Mutations in an antibody Fv against the toxin RelE

The target was the bacterial addiction module toxin RelE: MYEIIIKKSALKELRNIPKTLRLQIITKIDELASDLRPQGVKKLESSKNDYRIRVGDFRIVYQIYDDRLIIDVIKVAHRREVYKNK

The starting antibody Fv, numbered sequentially along each chain, was: VH: QVQLVQSGAEVKKPGASVKVSCKASGYTFTTYAINWVRQATGQGLEWMGWIKLSKGWAGYAQKFQGRVTMTRNTSISTAYMELSSLRSEDTAVYYCARAPVFGFFGGLDYWGQGTTVTVSS VL: QSVLTQPPSVSAAPGQKVTISCSGSSSNYDPYFVSWYQQLPGTAPKLLIYDIDDRFSGIPDRFSGSKSGTSATLGITGLQTGDEADYYCGTRAQDSLYNLVFGGGTKLTVL

Computed backbone of the complex, before any changes:
């Protein structure tokens, strides 16, 4: 089982998302611990270790560290903003 | 509506174990987590650990690591906390409380009535 | 022992306002997801406020929450004798998604 970590900046973004959608997003994040690459995941070509999943209009960007059994959620953003400050 | 009903009071000797149950009703049991919190007389709340009810995965406060086990039985919507190698310092009221999957989102919204555990030598 | 600091006690007269602070070191708590709990004597804690400023179902609007910097605040207006209780803040432990931490509690006396 992988441990999930969420970066401070991603937590700040989660706080600003409407609560019902936020619950959907955190549920999908939690599921990553047992399904690292869920159906619909995209590996981002601009990075070595970035993966992206979608929840509604939001994108969750995360990294997988198999040596430490860690999933690190680095960004939660509206789809139009995911790549501006990545 | 949402209820968490805990097992009754326990009196134990040092070195024994206690297992407290927490039966849930009024919601879909497996979509939430249960946290266990204890409180000694005249003291504050002390978080003990969590259990995610769908997969049965649990995490414990460092202080209790090695002495506490949290389990559940989804068919009867019941969570359990077992504390072993009891000492007099373990005398407290033990609460179960419900949280969303990540306990800090939405807080501990419903609490059981508490189970008094007395450890006397 | 608590990583979240609350004043040990506060007091005010009926009808007045009181605030209760909750603060921690930046390495030990996350101020963005603070919850507040009321514990009346002899009872289980009850959720008042979650996610800094959202009232739980059935909680009157004289209970409010706010945040300034790394400090969270519970506000109670129109104090009633029935508000005399212990009040706890809680949040997630820093760098943990699941683990929680509580403040040491504040005893509110209504004089």
């Amino acid at each position: 089982m992988y441990e999930i970590i969420i970066k401070k900046s991603a937590l700040k973004e989660l706080r600003n998302i409407p609560k019902t959608l936020r619950l959907q997003i955190i549920t999908k994040i939690d599921e990553l611990a047992s399904d690292l690459r869920p159906q619909g995941v995209k590996k981002l070509e601009s990075s070595k270790n970035d993966y992206r999943i979608r929840v509604g209009d939001f994108r969750i960007v995360y990294q997988i560290y198999d040596d430490r059994l860690i999933i690190d959620v680095i960004k939660v953003a509206h789809r139009r903003e995911v790549y501006k400050n990545k | 509506q949402v209820q968490l009903v805990q097992s009754g009071a326990e009196v134990k000797k040092p070195g024994a174990s206690v297992k407290v149950s927490c039966k849930a009703s009024g919601y879909t049991f497996t979509t939430y987590a249960i946290n266990w919190v204890r409180q000694a007389t005249g003291q504050g709340l002390e978080w003990m650990g969590w259990i995610k009810l769908s997969k049965g995965w649990a995490g414990y406060a460092q202080k209790f690591q090695g002495r506490v086990t949290m389990t559940r039985n989804t068919s009867i919507s019941t969570a359990y906390m077992e504390l072993s190698s009891l000492r007099s310092e373990d005398t407290a009221v033990y609460y179960c409380a419900r949280a969303p999957v990540f306990g800090f989102f939405g807080g501990l919204d419903y609490w059981g009535q508490g189970t008094t555990v007395t450890v006397s030598s | 022992q608590s990583v979240l600091t609350q004043p040990p006690s506060v007091s005010a007269a009926p009808g007045q306002k009181v605030t209760i602070s909750c603060s921690g070191s930046s390495s030990n708590y996350d101020p963005y997801f603070v919850s507040w709990y009321q514990q009346l004597p002899g009872t289980a804690p009850k959720l008042l406020i979650y996610d800094i400023d959202d009232r739980f179902s059935g909680i009157p609007d004289r209970f409010s929450g706010s945040k300034s910097g790394t400090s969270a605040t519970l506000g109670i207006t129109g104090l009633q004798t029935g508000d005399e209780a212990d009040y706890y803040c809680g949040t997630r432990a820093q760098d943990s998604l699941y683990n929680l931490v509580f403040g040491g509690g504040t005893k509110l006396t209504v004089l």

Every structure and every effect on binding described here was computed, and none was measured.

The first mutant combined heavy-chain V101→P and F105→L with light-chain F56→H, and it came out ahead in the prediction. Heavy-chain F105 had rested against RelE L14, R22 and I26, whereas the smaller leucine kept only I26. Heavy-chain position 101 gave up a marginal touch on RelE D30, and light-chain position 56 made no lasting contact before or after. Elsewhere, heavy-chain F102 reached RelE T27, and light-chain D54 stopped leaning on RelE K19. Position 105 changed the interface most visibly, but this mutant alone could not apportion the credit. All three mutations entered the running best.

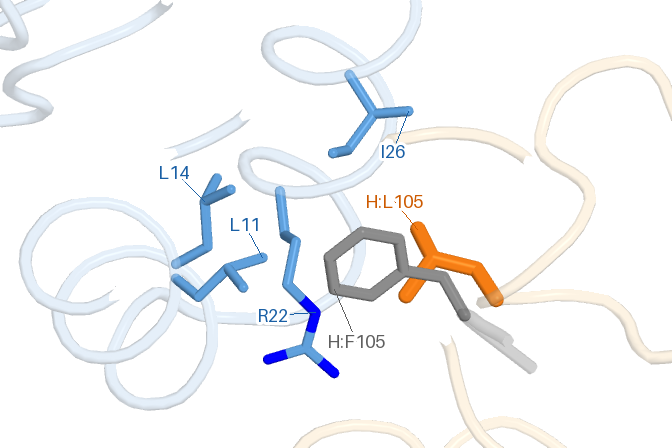
Heavy-chain F105→L is shown with the old side chain in gray, the new one in orange, and RelE L11, L14, R22 and I26 in blue. In every panel, a dashed line is a polar contact in that particular model; a bond that most other predictions lack is treated as absent in the text.

Light-chain F33→W together with L97→H was disfavored by the calculation. The tryptophan kept the phenylalanine's contacts with RelE L14, R15 and R22 and added L11. Light-chain L97, however, had lain against RelE I4, I6 and D30 and formed a backbone-to-backbone hydrogen bond with I4, and the histidine held none of this. The pose shifted, with light-chain Y98 leaving RelE D30 for I5 and I6. A polar ring probably suited those strand isoleucines less well than leucine, although the tryptophan may also have contributed. Neither mutation was kept.

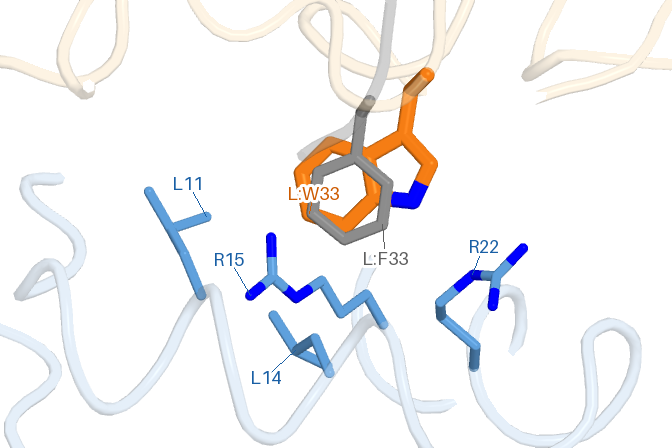
Light-chain F33→W is shown beside RelE L11, L14, R15 and R22.

With heavy-chain K55→N and W57→R plus light-chain Y98→T, predicted affinity fell. Heavy-chain W57 had covered RelE M1 and A33, and the arginine kept M1 while forming a salt bridge with RelE D30. The short threonine lost both the hydrogen bond and the packing that light-chain Y98 had offered that same aspartate. Heavy-chain position 55 merely traded a graze of RelE S34 for one of M1, and heavy-chain F102 left RelE T27. The new salt bridge apparently did not make up for what was removed, and the running best stood.

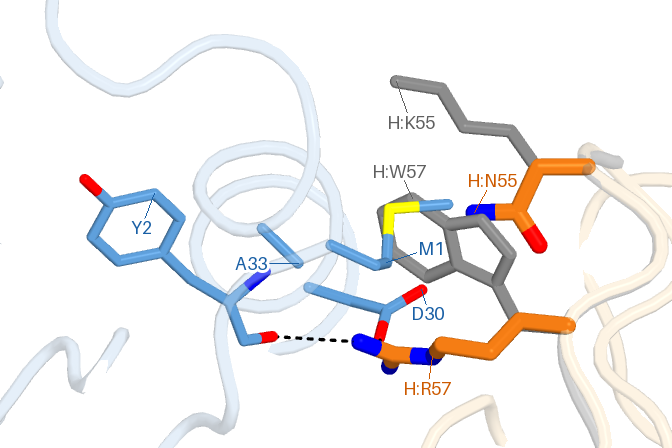
Heavy-chain W57→R and K55→N are shown near RelE M1, Y2, D30 and A33, with the old binder laid onto the new pose.

Heavy-chain K55→I, on its own, came out behind the running best. The lysine had only brushed RelE S34, and the isoleucine made no stable contact. Farther away, heavy-chain F104 gained RelE L11, while heavy-chain F102 lost RelE T27 and light-chain F33 lost RelE L14 and R22. A flexible, charged side chain may fit this edge of the interface better than a branched hydrophobic one, but the local contacts explained little. The lysine stayed.

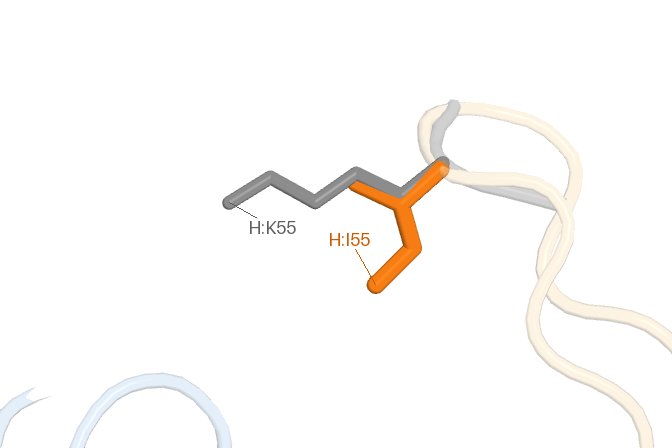
Heavy-chain K55→I is shown with the old binder laid onto the new pose and no RelE residue close enough to draw.

Heavy-chain L105→F restored the starting residue, and the calculation disfavored it. Where leucine had touched only RelE I26, the ring spread across L11, L14, R22 and I26, and the binder shifted. Heavy-chain F102 exchanged RelE T27 for I29, heavy-chain F104 exchanged RelE I26 for L11, and light-chain F33 lost RelE L14. Wider contact from one side chain was therefore no guarantee of a better design, possibly because its bulk displaced its neighbors. This reversion suggested that leucine had contributed to the first mutant's gain, and leucine was retained.

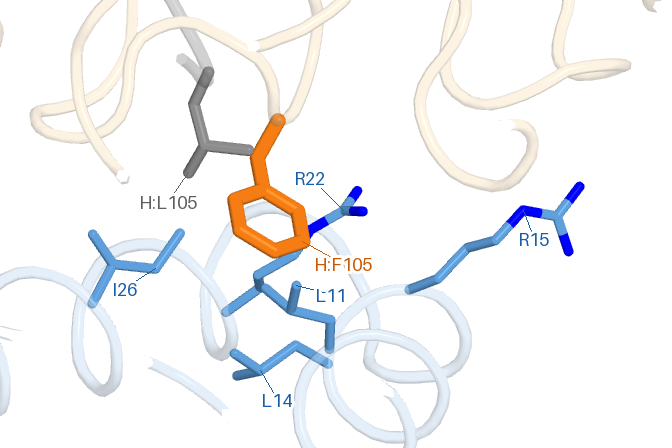
Heavy-chain L105→F is shown among RelE L11, L14, R15, R22 and I26.

Light-chain Y32→N was favored by the calculation. The tyrosine had stretched over RelE L11, K12 and R15, whereas the asparagine only just reached R15. The Fv settled differently, bringing heavy-chain Y32, K52 and P101 against RelE L23, D30 and I26, respectively. In exchange, heavy-chain F102 lost RelE T27, heavy-chain F104 lost RelE I26, and light-chain F33 lost RelE L14. One reading is that removing a large light-chain ring let the heavy chain sit better on the target helix. The asparagine joined the running best.

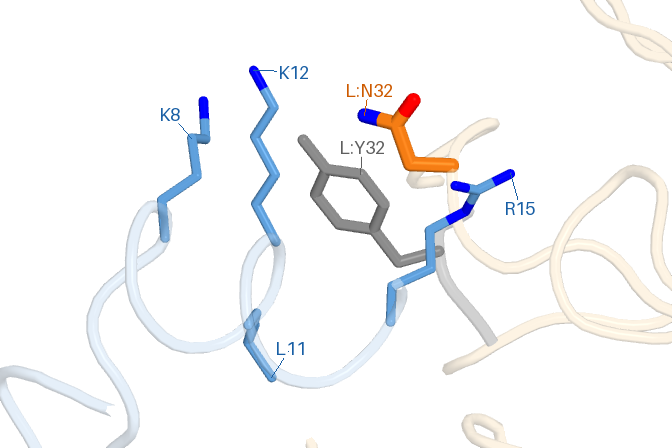
Light-chain Y32→N is shown with RelE K8, L11, K12 and R15.

When heavy-chain Y32→L was paired with light-chain S57→W, predicted affinity fell sharply. The tyrosine had been resting on RelE L23, while the serine had no regular partner on the target. The mutant could not be placed on RelE with confidence, so there were no new contacts to interpret. Losing the ring beside RelE L23 may have mattered, as may adding a bulky tryptophan. Both mutations were dropped.

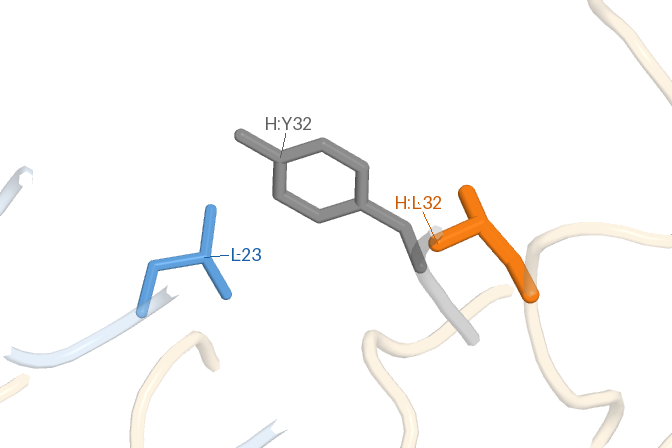
Heavy-chain Y32→L is shown next to RelE L23.

The light-chain I52→D mutant came out behind in the prediction. An aspartate near RelE R15 might have been expected to form a salt bridge, but like the isoleucine it only skimmed the arginine. The pose moved, and heavy-chain Y32, K52 and P101 lost their recently acquired packing against RelE L23, D30 and I26. Heavy-chain F102 regained RelE T27 and light-chain F33 met RelE R22, which seemingly did not compensate. The running best kept its isoleucine.

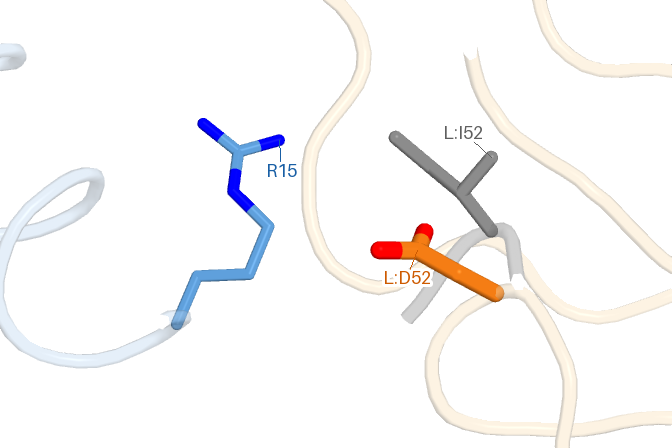
Light-chain I52→D is shown beside RelE R15.

Predicted affinity rose with heavy-chain G103→A. Neither residue made a steady contact with RelE, so the contacts did not explain the result. Alanine allows fewer backbone conformations than glycine and might have steadied CDR-H3 between heavy-chain F102 and F104, though that is conjecture. The mutation was carried forward.

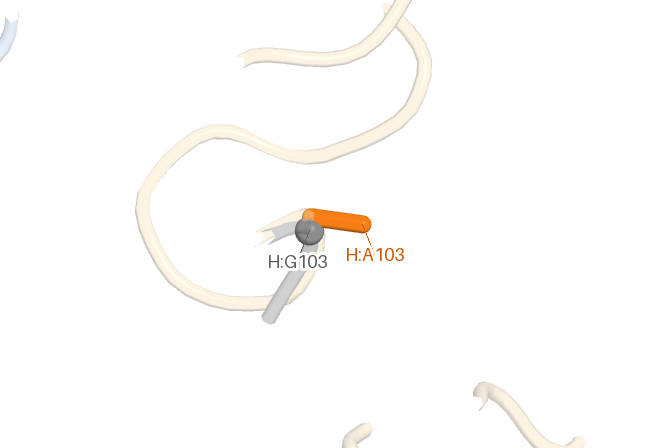
Heavy-chain G103→A is shown with no RelE residue near enough to draw.

Heavy-chain F102→V was strongly disfavored by the calculation. The phenylalanine had spanned RelE I6 on a strand and I26, I29 and D30 on a helix, but valine reached only I26 and D30. As the pose shifted, heavy-chain Y32, K52 and P101 lost their packing against RelE L23, D30 and I26. Light-chain F33 and I52 picked up RelE R22 and R15, and light-chain D54 formed a salt bridge with RelE K19. Since this mutation came alone, it pointed to the large ring as an anchor in a hydrophobic patch that valine was too short to fill. Phenylalanine stayed.

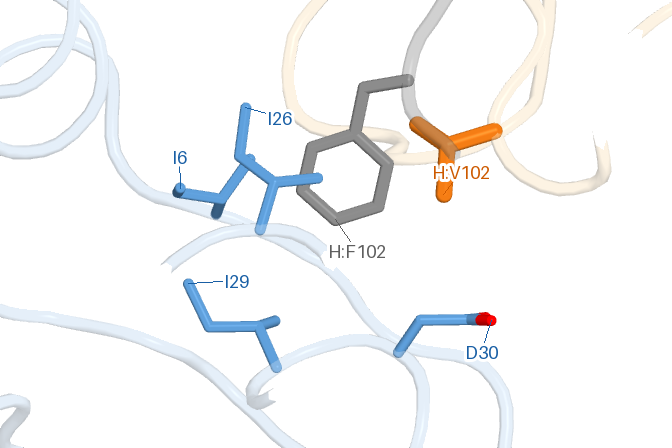
Heavy-chain F102→V is shown against RelE I6, I26, I29 and D30.

A mutant carrying heavy-chain W57→M and F102→V came out far behind. Methionine preserved the tryptophan's contact with RelE M1 but not with S34, and valine held only RelE I26 from the phenylalanine's patch. The binder moved again, separating heavy-chain Y32 from RelE L23 and heavy-chain P101 from RelE I26 and D30, while light-chain D54 paired with the charge of RelE K19. The valine had already caused a large setback by itself, so little could be concluded about methionine. The running best was unchanged.

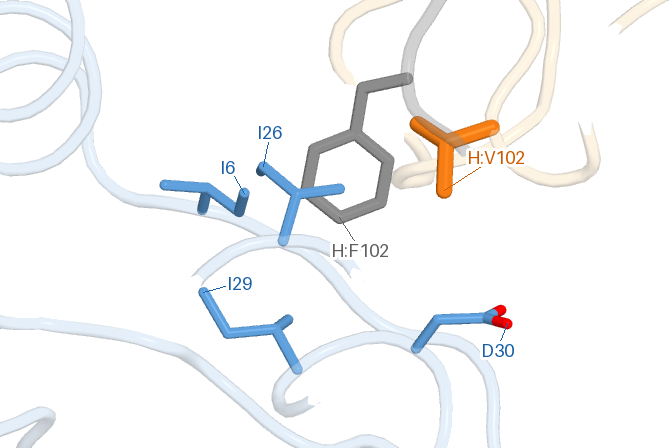
Heavy-chain F102→V is shown in this double mutant with RelE I6, I26, I29 and D30.

Heavy-chain F102→N was combined with light-chain N32→F and Y50→D, and predicted affinity fell steeply. The small, polar residue at heavy-chain position 102 retained only RelE I26. Light-chain position 32 exchanged a backbone hydrogen bond with RelE R15 for ring contacts with K8, L11 and K12. Light-chain Y50, a framework residue, had lain along RelE K19, but the aspartate did not engage that lysine despite its opposite charge. In the shifted pose, heavy-chain F104 moved onto RelE I26, I29 and D30, while heavy-chain Y32, K52 and P101 again lost packing. Removing the anchor ring was a likely cause, though it was not isolated here, and all three mutations were discarded.

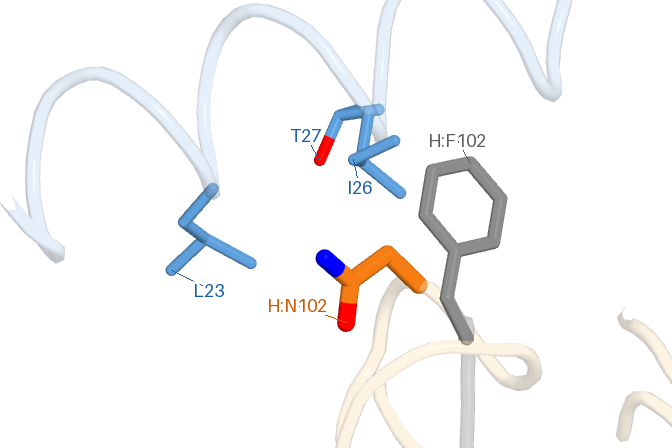
Heavy-chain F102→N is shown near RelE L23, I26 and T27, with the old binder laid onto the new pose.

Heavy-chain T31→V together with P101→V came out ahead in the prediction. The threonine had been at the limit of reach of RelE T27, whereas its replacement, similar in shape but nonpolar, settled against RelE L23, which heavy-chain Y32 also touched. At heavy-chain position 101, returning to the starting valine kept RelE I26 and D30 and gave up T27. Better hydrophobic cover of RelE L23 was a plausible reason for the gain, but either mutation could have been responsible. Both entered the running best.

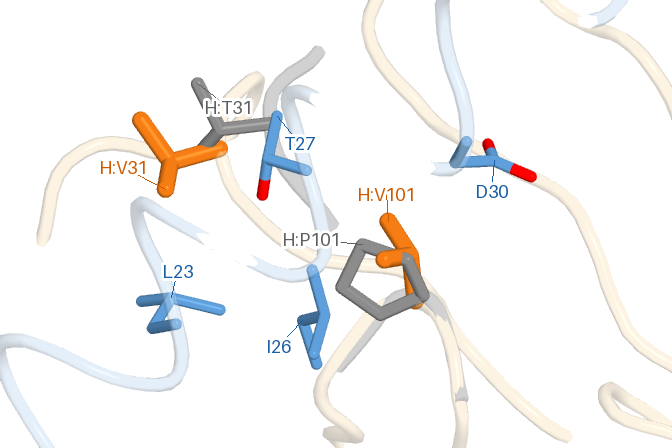
Heavy-chain P101→V and T31→V are shown with RelE L23, I26, T27 and D30.

The pair of heavy-chain F102→P and L105→F was heavily disfavored by the calculation. Proline kept RelE I26 but lost I6, I29 and D30. At heavy-chain position 105, phenylalanine added RelE I26 to the L14 and R22 that leucine had by then been touching. Heavy-chain V31 and Y32 both came away from RelE L23, and heavy-chain V101 from RelE I26. The result agreed with the single mutants at both positions, and it suggested that a ring at 105 could not stand in for one at 102. Neither mutation was adopted.

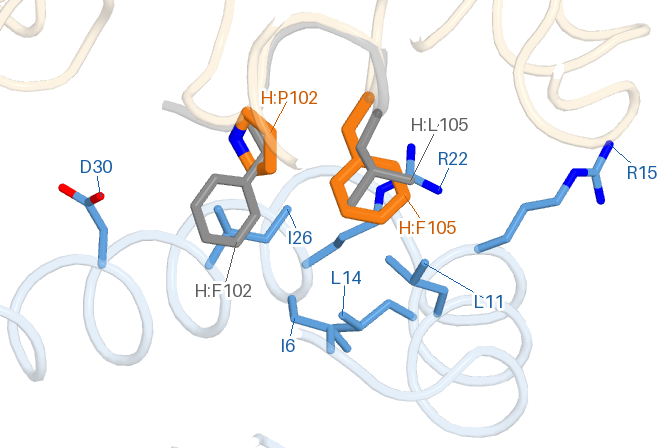
Heavy-chain L105→F and F102→P are shown among RelE I6, L11, L14, R15, R22, I26 and D30.

With heavy-chain V101→I and light-chain F33→I and Y50→T, predicted affinity fell. The heavy-chain isoleucine kept RelE D30 but met T27 in place of I26. Light-chain position 33 held RelE R15 and lost L11, and the threonine at light-chain position 50 scarcely reached RelE K19, where the tyrosine had rested. That lysine switched its salt bridge from heavy-chain D109 to light-chain D54, and light-chain D51 lost its packing and backbone hydrogen bond with RelE R15. Replacing the light-chain rings may have loosened the fit around these basic residues, although the effects could not be separated. The running best remained as it was.

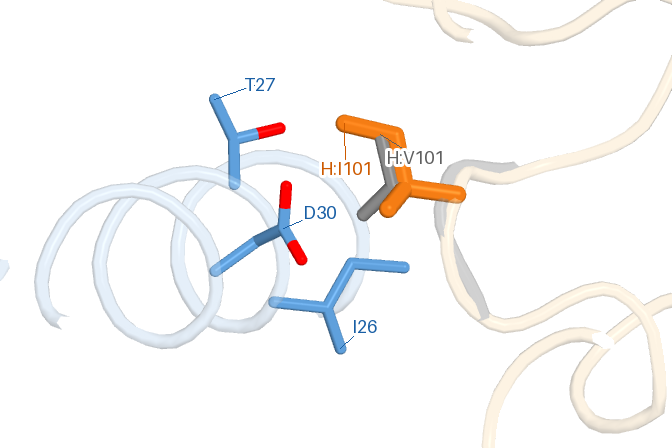
Heavy-chain V101→I is shown beside RelE I26, T27 and D30.

The best design overall carried heavy-chain T31→V, G103→A and F105→L and light-chain Y32→N and F56→H, with heavy-chain position 101 back at valine. It came out far ahead of the start in the prediction, and its interface was modelled with confidence.

Its sequence was: VH: QVQLVQSGAEVKKPGASVKVSCKASGYTFTVYAINWVRQATGQGLEWMGWIKLSKGWAGYAQKFQGRVTMTRNTSISTAYMELSSLRSEDTAVYYCARAPVFAFLGGLDYWGQGTTVTVSS VL: QSVLTQPPSVSAAPGQKVTISCSGSSSNYDPNFVSWYQQLPGTAPKLLIYDIDDRHSGIPDRFSGSKSGTSATLGITGLQTGDEADYYCGTRAQDSLYNLVFGGGTKLTVL

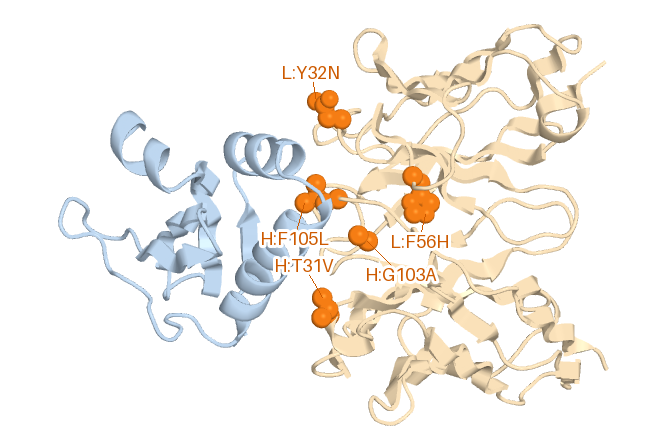
The whole final complex is shown with RelE in pale blue, the binder in pale orange, and the side chains that differ from the start as orange spheres.

Against RelE, the predictions most clearly favored a large hydrophobic ring at heavy-chain position 102, where phenylalanine bridged RelE I6, I26, I29 and D30. Around it, they preferred modest side chains: alanine over glycine at heavy-chain 103, leucine over phenylalanine at heavy-chain 105, and asparagine over tyrosine at light-chain 32. The best design covered the remaining nonpolar surface with heavy-chain V31 and Y32 on RelE L23, heavy-chain V101 on RelE I26, heavy-chain W57 on RelE M1, heavy-chain F104 and light-chain F33 on RelE L11, and light-chain L97 on RelE I4 and I6. None of these covering positions was tested alone.

The favored model also gave the target's polar residues matching partners. RelE D30 took a salt bridge from heavy-chain K52 and a hydrogen bond from light-chain Y98, and RelE S34 took a hydrogen bond from heavy-chain K55. RelE R15, K19 and R22 paired with light-chain D53, heavy-chain D109 and light-chain D51, respectively, with light-chain Y50 lying along the lysine. The predictions argued against shrinking heavy-chain F102, placing isoleucine at heavy-chain 55 or adding an acid at light-chain 52. They also argued against extra bulk at heavy-chain 105 or light-chain 32, where a larger ring touched more of RelE and still came out behind.